A helical minibinder on the surface of an acetyltransferase

The surface covered by the binder is a stretch of β-sheet with its bordering loops, on the [ribosomal protein bS18]-alanine N-acetyltransferase of a Porticoccaceae bacterium. Acidic side chains lie there among leucine, threonine, tyrosine and isoleucine, with an arginine to one side.

Target sequence: MSHSERDSNSFSLEKLRKTHLPIIWDMQKSEPYITWSERQFVESYDNVYVLLSGNNEIVGFTAILETPPDAEIHNLFICNELRGRGVGKILLKQAIQMMSAEVENLYLEVSEDNNIAIALYKSLGFEEIGARKNYYRKGSTSSNAIIMHLLI

Starting binder, 65 residues: SILEIIIAIVQELLRRLRRERFNNGGEDNEEDDRRYSIAKKLLLILQALYRRMREESSDESEEEQ

Here is the predicted structure of the unmutated complex.
Amino acid sequence: MSHSERDSNSFSLEKLRKTHLPIIWDMQKSEPYITWSERQFVESYDNVYVLLSGNNEIVGFTAILETPPDAEIHNLFICNELRGRGVGKILLKQAIQMMSAEVENLYLEVSEDNNIAIALYKSLGFEEIGARKNYYRKGSTSSNAIIMHLLI
Amino acid sequence: SILEIIIAIVQELLRRLRRERFNNGGEDNEEDDRRYSIAKKLLLILQALYRRMREESSDESEEEQ
Repeated sequence: MSHSERDSNSFSLEKLRKTHLPIIWDMQKSEPYITWSERQFVESYDNVYVLLSGNNEIVGFTAILETPPDAEIHNLFICNELRGRGVGKILLKQAIQMMSAEVENLYLEVSEDNNIAIALYKSLGFEEIGARKNYYRKGSTSSNAIIMHLLI
Repeated sequence: SILEIIIAIVQELLRRLRRERFNNGGEDNEEDDRRYSIAKKLLLILQALYRRMREESSDESEEEQ
């Protein structure tokens, strides 16, 4: 049976509730490269948004730290089943709509080699404003972090 | 209020530190990140305190009458 009827419902983004905590903690624990500590997770509580499917199931989350007039994207997680289907864009568009009215500037950092993520951010209106040299290191190679900005 | 002034000062400091991080992706990344992180934490604390003080001040003047 196709999931098209359930997927035809729009995803809905909302602020993290206490009832979501065990669920997203379990989701991130299954990811081999997610390194959030329990303390970091708790400290970010007020700045986490969860993406719900039409069945009210959590399918992703992001952490956006707001220090008006600025905000920073610190994490983006989409469950494996939905990756590569534009769900990250849906999540971020809704997160931007939910930010404090006082937020004027949104920042993020992304590897210069991550062309898919860069294209996603450009499609949302982010512009590159700088770079940090040799920020991402993988073995004997390194790459720059691209600093991107969105005026909201 | 004095807290609003302090917040504005820290907001400007944070803006400067961010520009330094963007334009100086050189060898001092760890120090720049530490300074930036400290300023962000300070701003978060100050903004949370401001919000709480506004709520308490409003409650005292409105509900006690």

All structures and outcomes here come from prediction, not from measurement. In the starting model, the binder's first helix pairs Arg18 with target Asp70 and Arg21 with target Glu109. Its second helix pairs Asp33 with target Arg132 and Lys40 with target Glu72. Each mutant is compared with the parent sequence, the best design up to that point.

1. L14V with R15I is expected to enhance affinity greatly. In the first helix, binder Arg15 only grazes target Pro69, whereas Ile15 rests against target Thr67; position 14 stays at the fringe of that threonine. The binder shifts, giving up contacts that include hydrogen bonds to the target backbone at Pro68 and Lys133. In exchange, its Arg18 gains a hydrogen bond to target Thr67 and a salt bridge to Glu72, and its Arg19 pairs with target Asp70. Better placement of these arginines may explain the gain, though neither mutation can be credited alone. This mutant becomes the parent sequence.

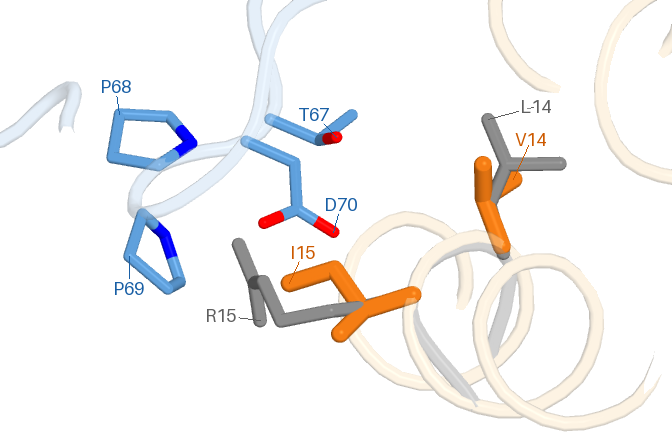
R15I and L14V near target Thr67, Pro68, Pro69 and Asp70, with the old binder laid onto the new pose, old side chains gray, new ones orange and target residues blue. Dashes in these pictures mark polar contacts in a single prediction; the text counts only contacts that most of the models share.

2. R18K with R19E is expected to reduce affinity sharply. In the parent sequence, binder Arg18 engages target Thr67, Asp70, Glu72 and Tyr107, while binder Arg19 shares Asp70. The mutant cannot be placed reliably on the target. Lysine keeps the charge but lacks arginine's broad hydrogen-bonding group, and glutamate would probably be repelled by the aspartate.

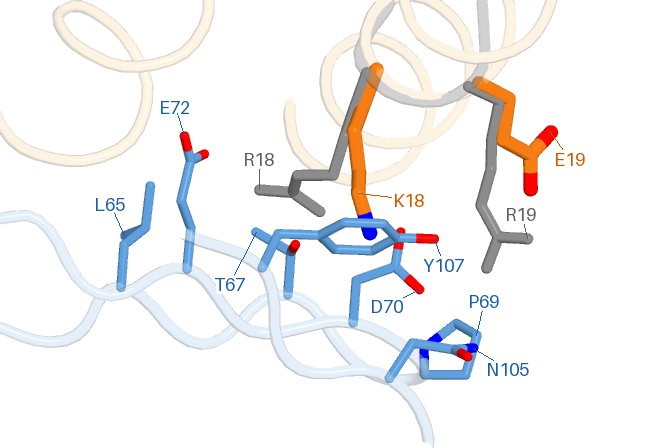
R18K and R19E, laid onto the parent's pose, near target Thr67, Asp70, Glu72 and Tyr107.

3. Q11K and F22I together are expected to enhance affinity. Binder Gln11 only brushes target Glu66 and Thr67, but Lys11 lies against Thr67, and binder Val14 now settles there too. Binder Ile22 retains the phenylalanine's contacts with target Tyr107 and Ile129 while losing Ile147. Closer packing around the threonine plausibly outweighs that loss. Both mutations are carried forward.

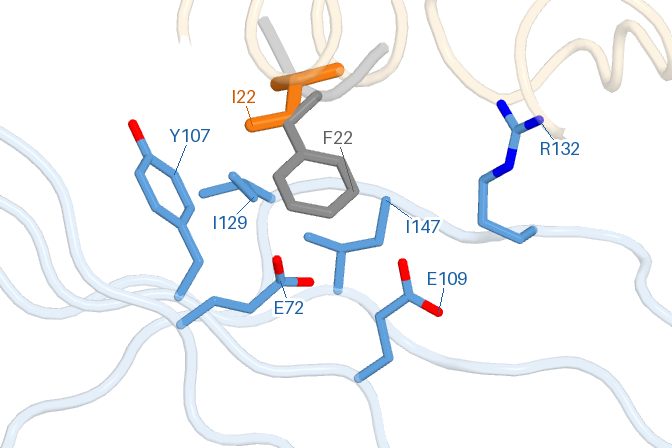
F22I among target Tyr107, Ile129 and Ile147.

4. The combination L44T, Q47M and R51Q is expected to reduce affinity substantially. Along the binder's second helix, residue 44 moves from target Glu43 to Ser44, Met47 loses the glutamine's hydrogen bond to target Asn47, and Gln51 gives up the arginine's packing against target Tyr45 and its salt bridge to Asp46. Binder Lys11 and Val14 also loosen from target Thr67, suggesting that a disturbance of one helix reaches the other.

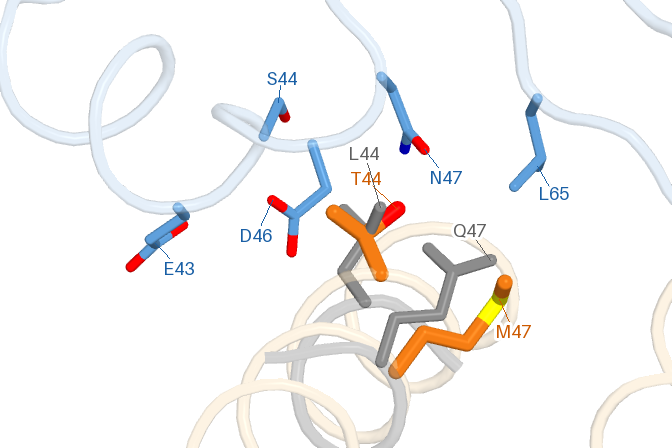
L44T and Q47M beside target Glu43, Ser44, Asp46 and Asn47.

5. A mutant bearing Q47H and R51N is expected to reduce affinity. Binder His47 makes only glancing contacts in place of the hydrogen bond to target Asn47. Binder Asn51 hydrogen-bonds to target Asp46, but offers no charge and no longer reaches Tyr45. This neutral contact seems an incomplete replacement, and binder Val14 also slips from target Thr67.

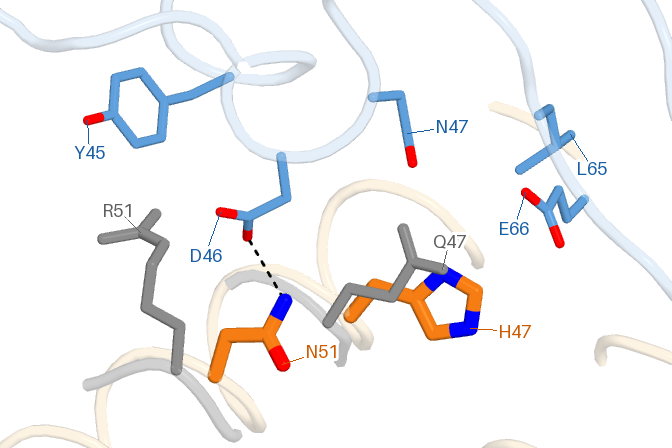
R51N and Q47H with target Tyr45, Asp46, Asn47, Leu65 and Glu66.

6. With V14Y and D28E, a large reduction in affinity is expected. Binder Tyr14 keeps the valine's contact with target Thr67, reaches Leu65 and hydrogen-bonds to Glu72. However, binder Lys40 loses those last partners, and binder Arg18 leaves target Tyr107, as though the ring crowded its neighbours. In the binder's loop, Glu28 touches target Asn134 instead of forming the aspartate's salt bridge to Arg132. New contacts at one position can thus accompany losses all around it.

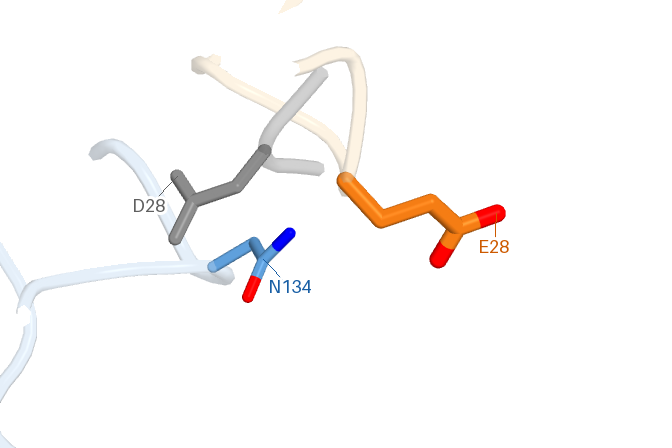
D28E near target Asn134, with the old binder laid onto the new pose.

7. I15L with R19M is expected to reduce affinity severely. No dependable complex emerges, so any explanation rests on the parent sequence. Methionine cannot reproduce the salt bridge from binder Arg19 to target Asp70, and leucine, branched differently from isoleucine, may fit target Thr67 less well.

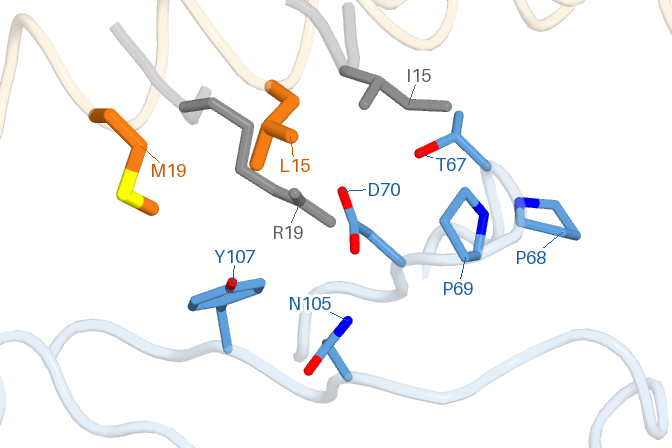
R19M and I15L in the vicinity of target Thr67, Pro68, Pro69 and Asp70.

8. K40E and L43V are expected to leave affinity about unchanged. Binder residue 40 still lies against target Leu65, but its salt bridge to Glu72 becomes a close approach of like charges, and binder Val43 scarcely reaches the Leu65 that Leu43 covered. New hydrogen bonds, from binder Glu40 to target His74 and from binder Lys11 to the backbone of target Glu66, may compensate. The lysine's salt bridge appears dispensable, but the parent sequence is retained.

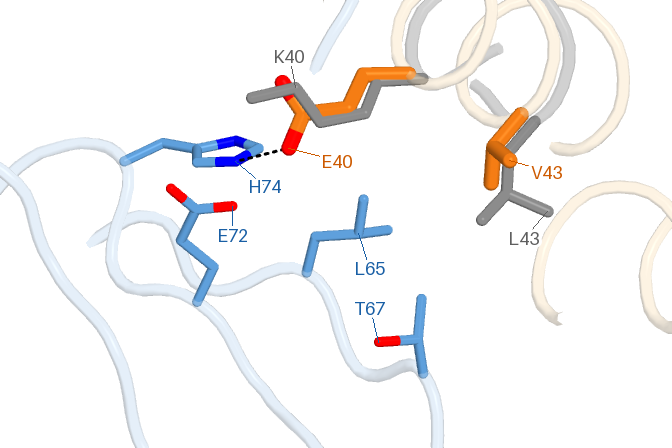
K40E and L43V facing target Leu65, Thr67, Glu72 and His74.

9. The triple mutation K11I, R21M and K40L is expected to reduce affinity greatly. The mutant has no trustworthy modelled position. It removes the binder's salt bridges from Arg21 to target Glu109 and from Lys40 to target Glu72, along with the lysine lying on target Thr67. Since mutant 8 tolerates losing Lys40, suspicion falls more on Arg21, or on the combined loss of positive charge opposite an acidic surface.

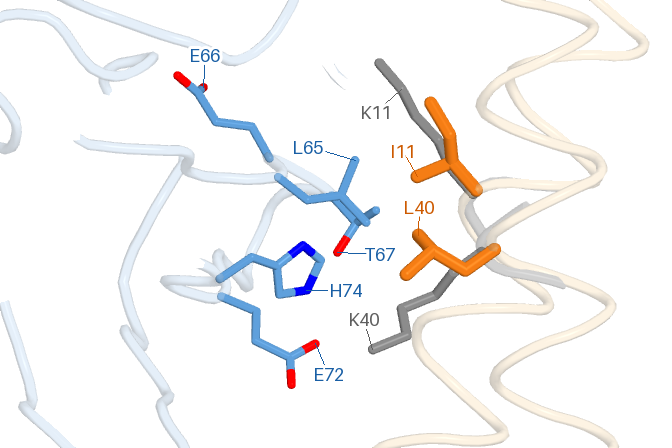
K40L and K11I, laid onto the parent's pose, near target Leu65, Thr67 and Glu72.

10. V14A with D28N is expected to reduce affinity. Binder Ala14, apparently too short, loses the valine's hold on target Thr67. Binder Asn28 rests against target Lys133 and forfeits the aspartate's salt bridge to Arg132. A new backbone hydrogen bond from binder Asn29 to that arginine does not seem to repay these losses.

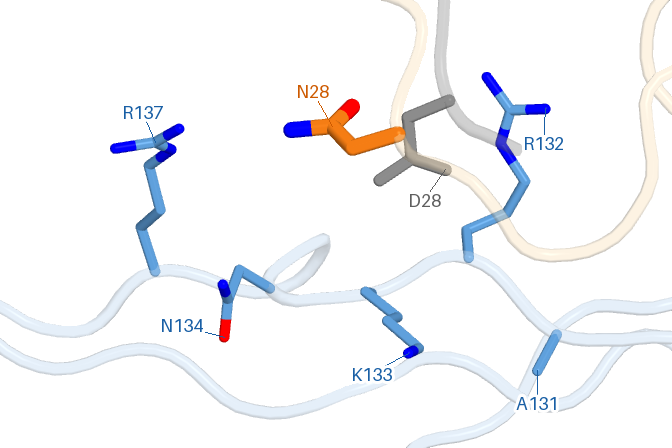
D28N beside target Ala131, Arg132, Lys133 and Asn134.

11. Together, I15L, R18I and R21E are expected to reduce affinity drastically. The prediction yields no convincing arrangement of the complex. Isoleucine cannot supply the salt bridges of binder Arg18 to target Asp70 and Glu72, and binder Glu21 would face target Glu109 with a like charge. These changes are probable causes, although I15L, also present in mutant 7, may contribute.

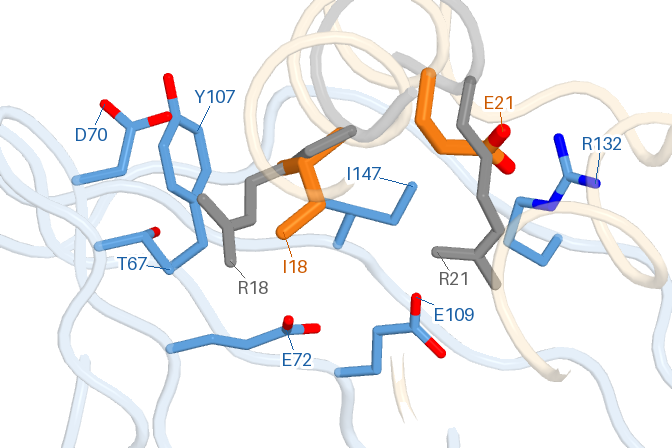
R18I and R21E, laid onto the parent's pose, with target Asp70, Glu72, Tyr107 and Glu109.

12. L44R paired with R51H is expected to reduce affinity markedly. Binder Arg44 hydrogen-bonds to target His74 instead of lying against Glu43 as the leucine does. Binder His51 still touches target Asp46, but without the salt bridge or the Tyr45 contact, and binder Lys11 loses its packing against target Thr67. Moving an arginine elsewhere on the helix apparently does not preserve its value.

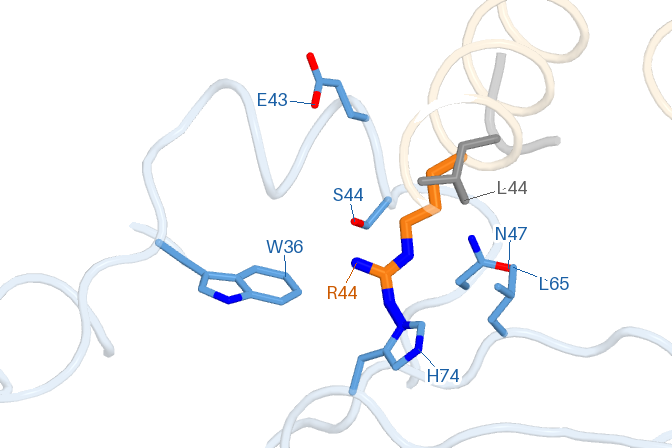
L44R among target Glu43, Ser44, Leu65 and His74.

13. Reduced affinity is expected from K11R with Q47M. Binder Arg11 meets target Thr67 much as lysine does, though binder Val14 loses its packing there. Binder Met47 only skims the surface and, as in mutant 4, lacks the hydrogen bond to target Asn47. Either loss could account for the result.

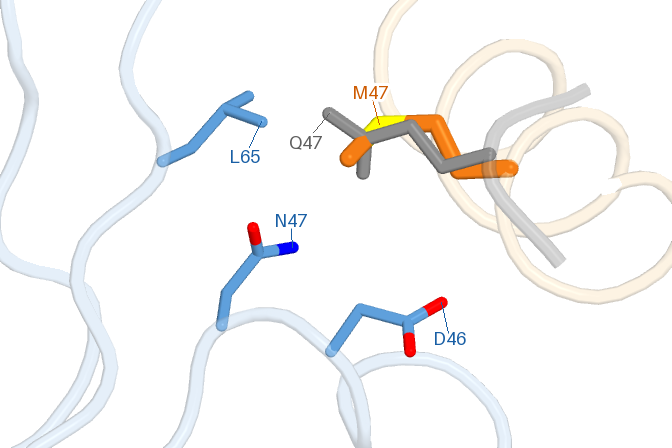
Q47M next to target Asp46, Asn47 and Leu65.

14. G25A, G26A and K40V are expected to enhance affinity. Binder Val40 keeps the contact with target Leu65 and drops the salt bridge to Glu72. The alanines touch the target only lightly, around Ala131, while binder Arg21 gains a backbone hydrogen bond to target Arg132 and binder Ile22 loses target Ile129. These contacts do not clearly explain the gain. Alanine favors a helix more than glycine does and may steady the end of the first helix, but its effect is not isolated. All three mutations enter the parent sequence.

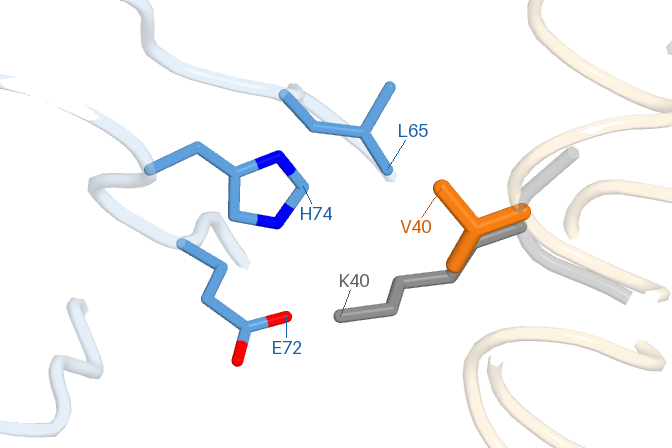
K40V opposite target Leu65, Glu72 and His74.

15. The set K41Q, Q47H and R51M is expected to reduce affinity. Binder residue 41 loses only a faint contact with target Glu43. More likely to matter, binder His47 lacks the hydrogen bond to target Asn47, and binder Met51 touches target Asp46 without pairing with its charge. Binder Lys11 and Val14 also ease away from target Thr67, and added packing by binder Arg18 does not appear to compensate.

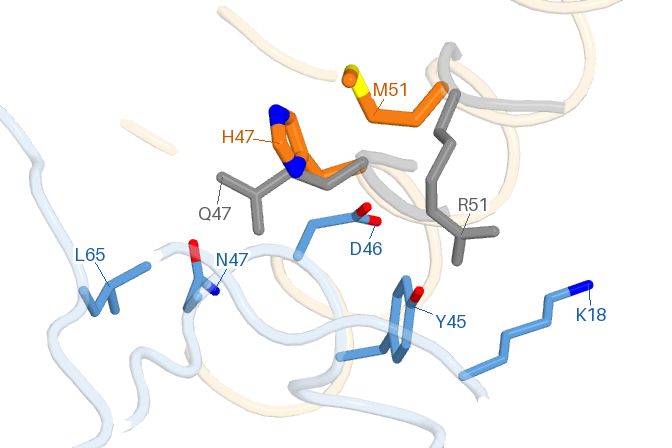
R51M and Q47H near target Lys18, Tyr45, Asp46 and Asn47.

16. K11R with R51D is expected to reduce affinity strongly. Binder Arg11 stays on target Thr67, but binder Asp51 sets a negative charge beside target Asp46, where arginine formed a salt bridge. Repulsion may explain the wider loosening, in which binder Val14, Leu43 and Leu44 all lose packing. Removing the arginine from the neighbourhood of the like-charged target Lys18 brings no evident rescue.

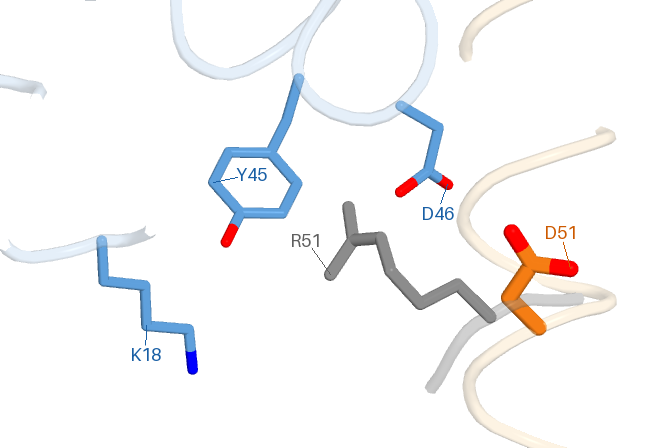
R51D with target Lys18, Tyr45 and Asp46.

17. For I15K with R51L, the expectation is reduced affinity. Binder Lys15 preserves the contact with target Thr67 and adds a hydrogen bond to the backbone of Pro68. Binder Leu51, however, retains only packing against target Asp46, while binder Val14 and Gln47 lose their holds on target Thr67 and Asn47. The missing arginine is a plausible cause, in keeping with the other replacements at 51.

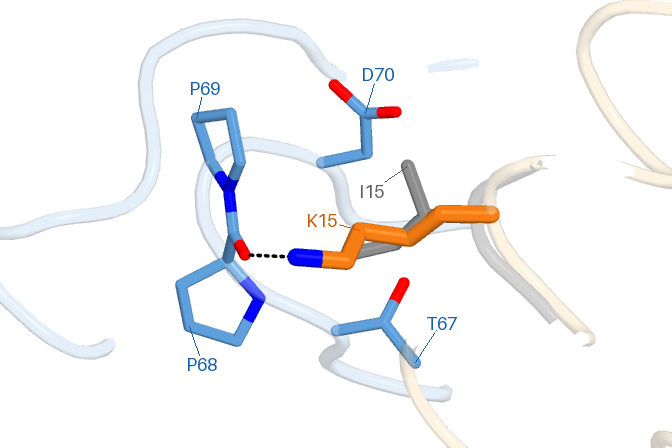
I15K alongside target Thr67, Pro68, Pro69 and Asp70.

18. L44G and A48V are expected to reduce affinity. Binder Gly44 hardly reaches target Glu43, and binder Val48 takes over that contact from the leucine. The exchange comes with the loss of binder Gln47's hydrogen bond to target Asn47 and binder Val14's packing against target Thr67. Glycine may also weaken the second helix.

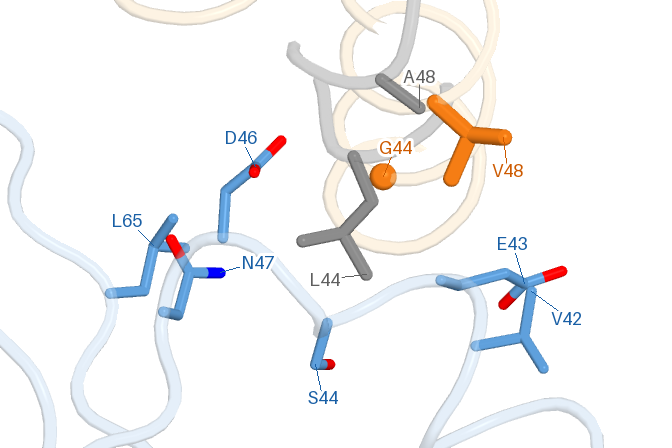
L44G and A48V near target Glu43, Ser44, Asp46 and Asn47.

The best design overall is mutant 14, which carries Q11K, L14V, R15I, F22I, G25A, G26A and K40V. Its interface is predicted with confidence, and its mutations together are expected to enhance affinity greatly over the starting binder.

Final sequence: SILEIIIAIVKELVIRLRRERINNAAEDNEEDDRRYSIAVKLLLILQALYRRMREESSDESEEEQ

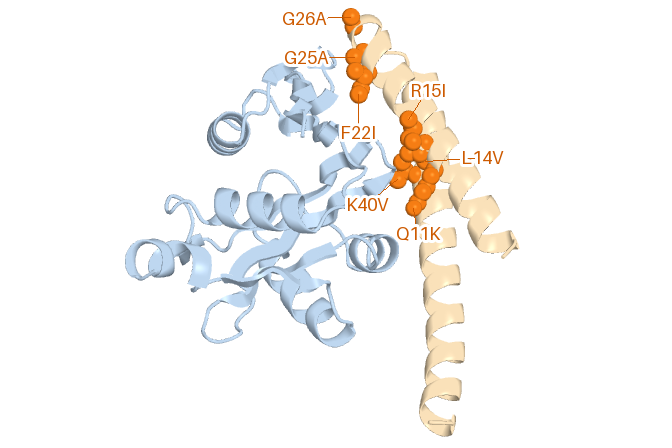
The whole final complex, with the target pale blue, the binder pale orange and side chains that differ from the start as orange spheres.

The predictions favor a binder that meets this target's carboxylates with well-placed arginines: Arg18 at target Asp70 and Glu72, Arg19 at target Asp70, Arg21 at target Glu109, and Arg51 at target Asp46 and Tyr45. Every mutant replacing one of these fares worse, although always in company with other mutations. The favored design also keeps the amide of binder Gln47 on target Asn47, and sets binder Asp33 and Glu55 against target Arg132 and Lys18, respectively.

Between these polar sites, the predictions favor compact aliphatic packing. Binder Val14, Ile15 and the long side chain of Lys11 gather around target Thr67, binder Ile22 meets target Tyr107, and binder Leu44 lies against target Glu43. Binder Val40 and Leu43 cover target Leu65, with no positive charge needed at 40, and alanines at 25 and 26 suit the end of the first helix. The changes to avoid, as far as combined mutations reveal them, are acidic or neutral replacements for the interface arginines, a bulky ring or a very small side chain at binder position 14, and the loss of leucine at 44 or glutamine at 47.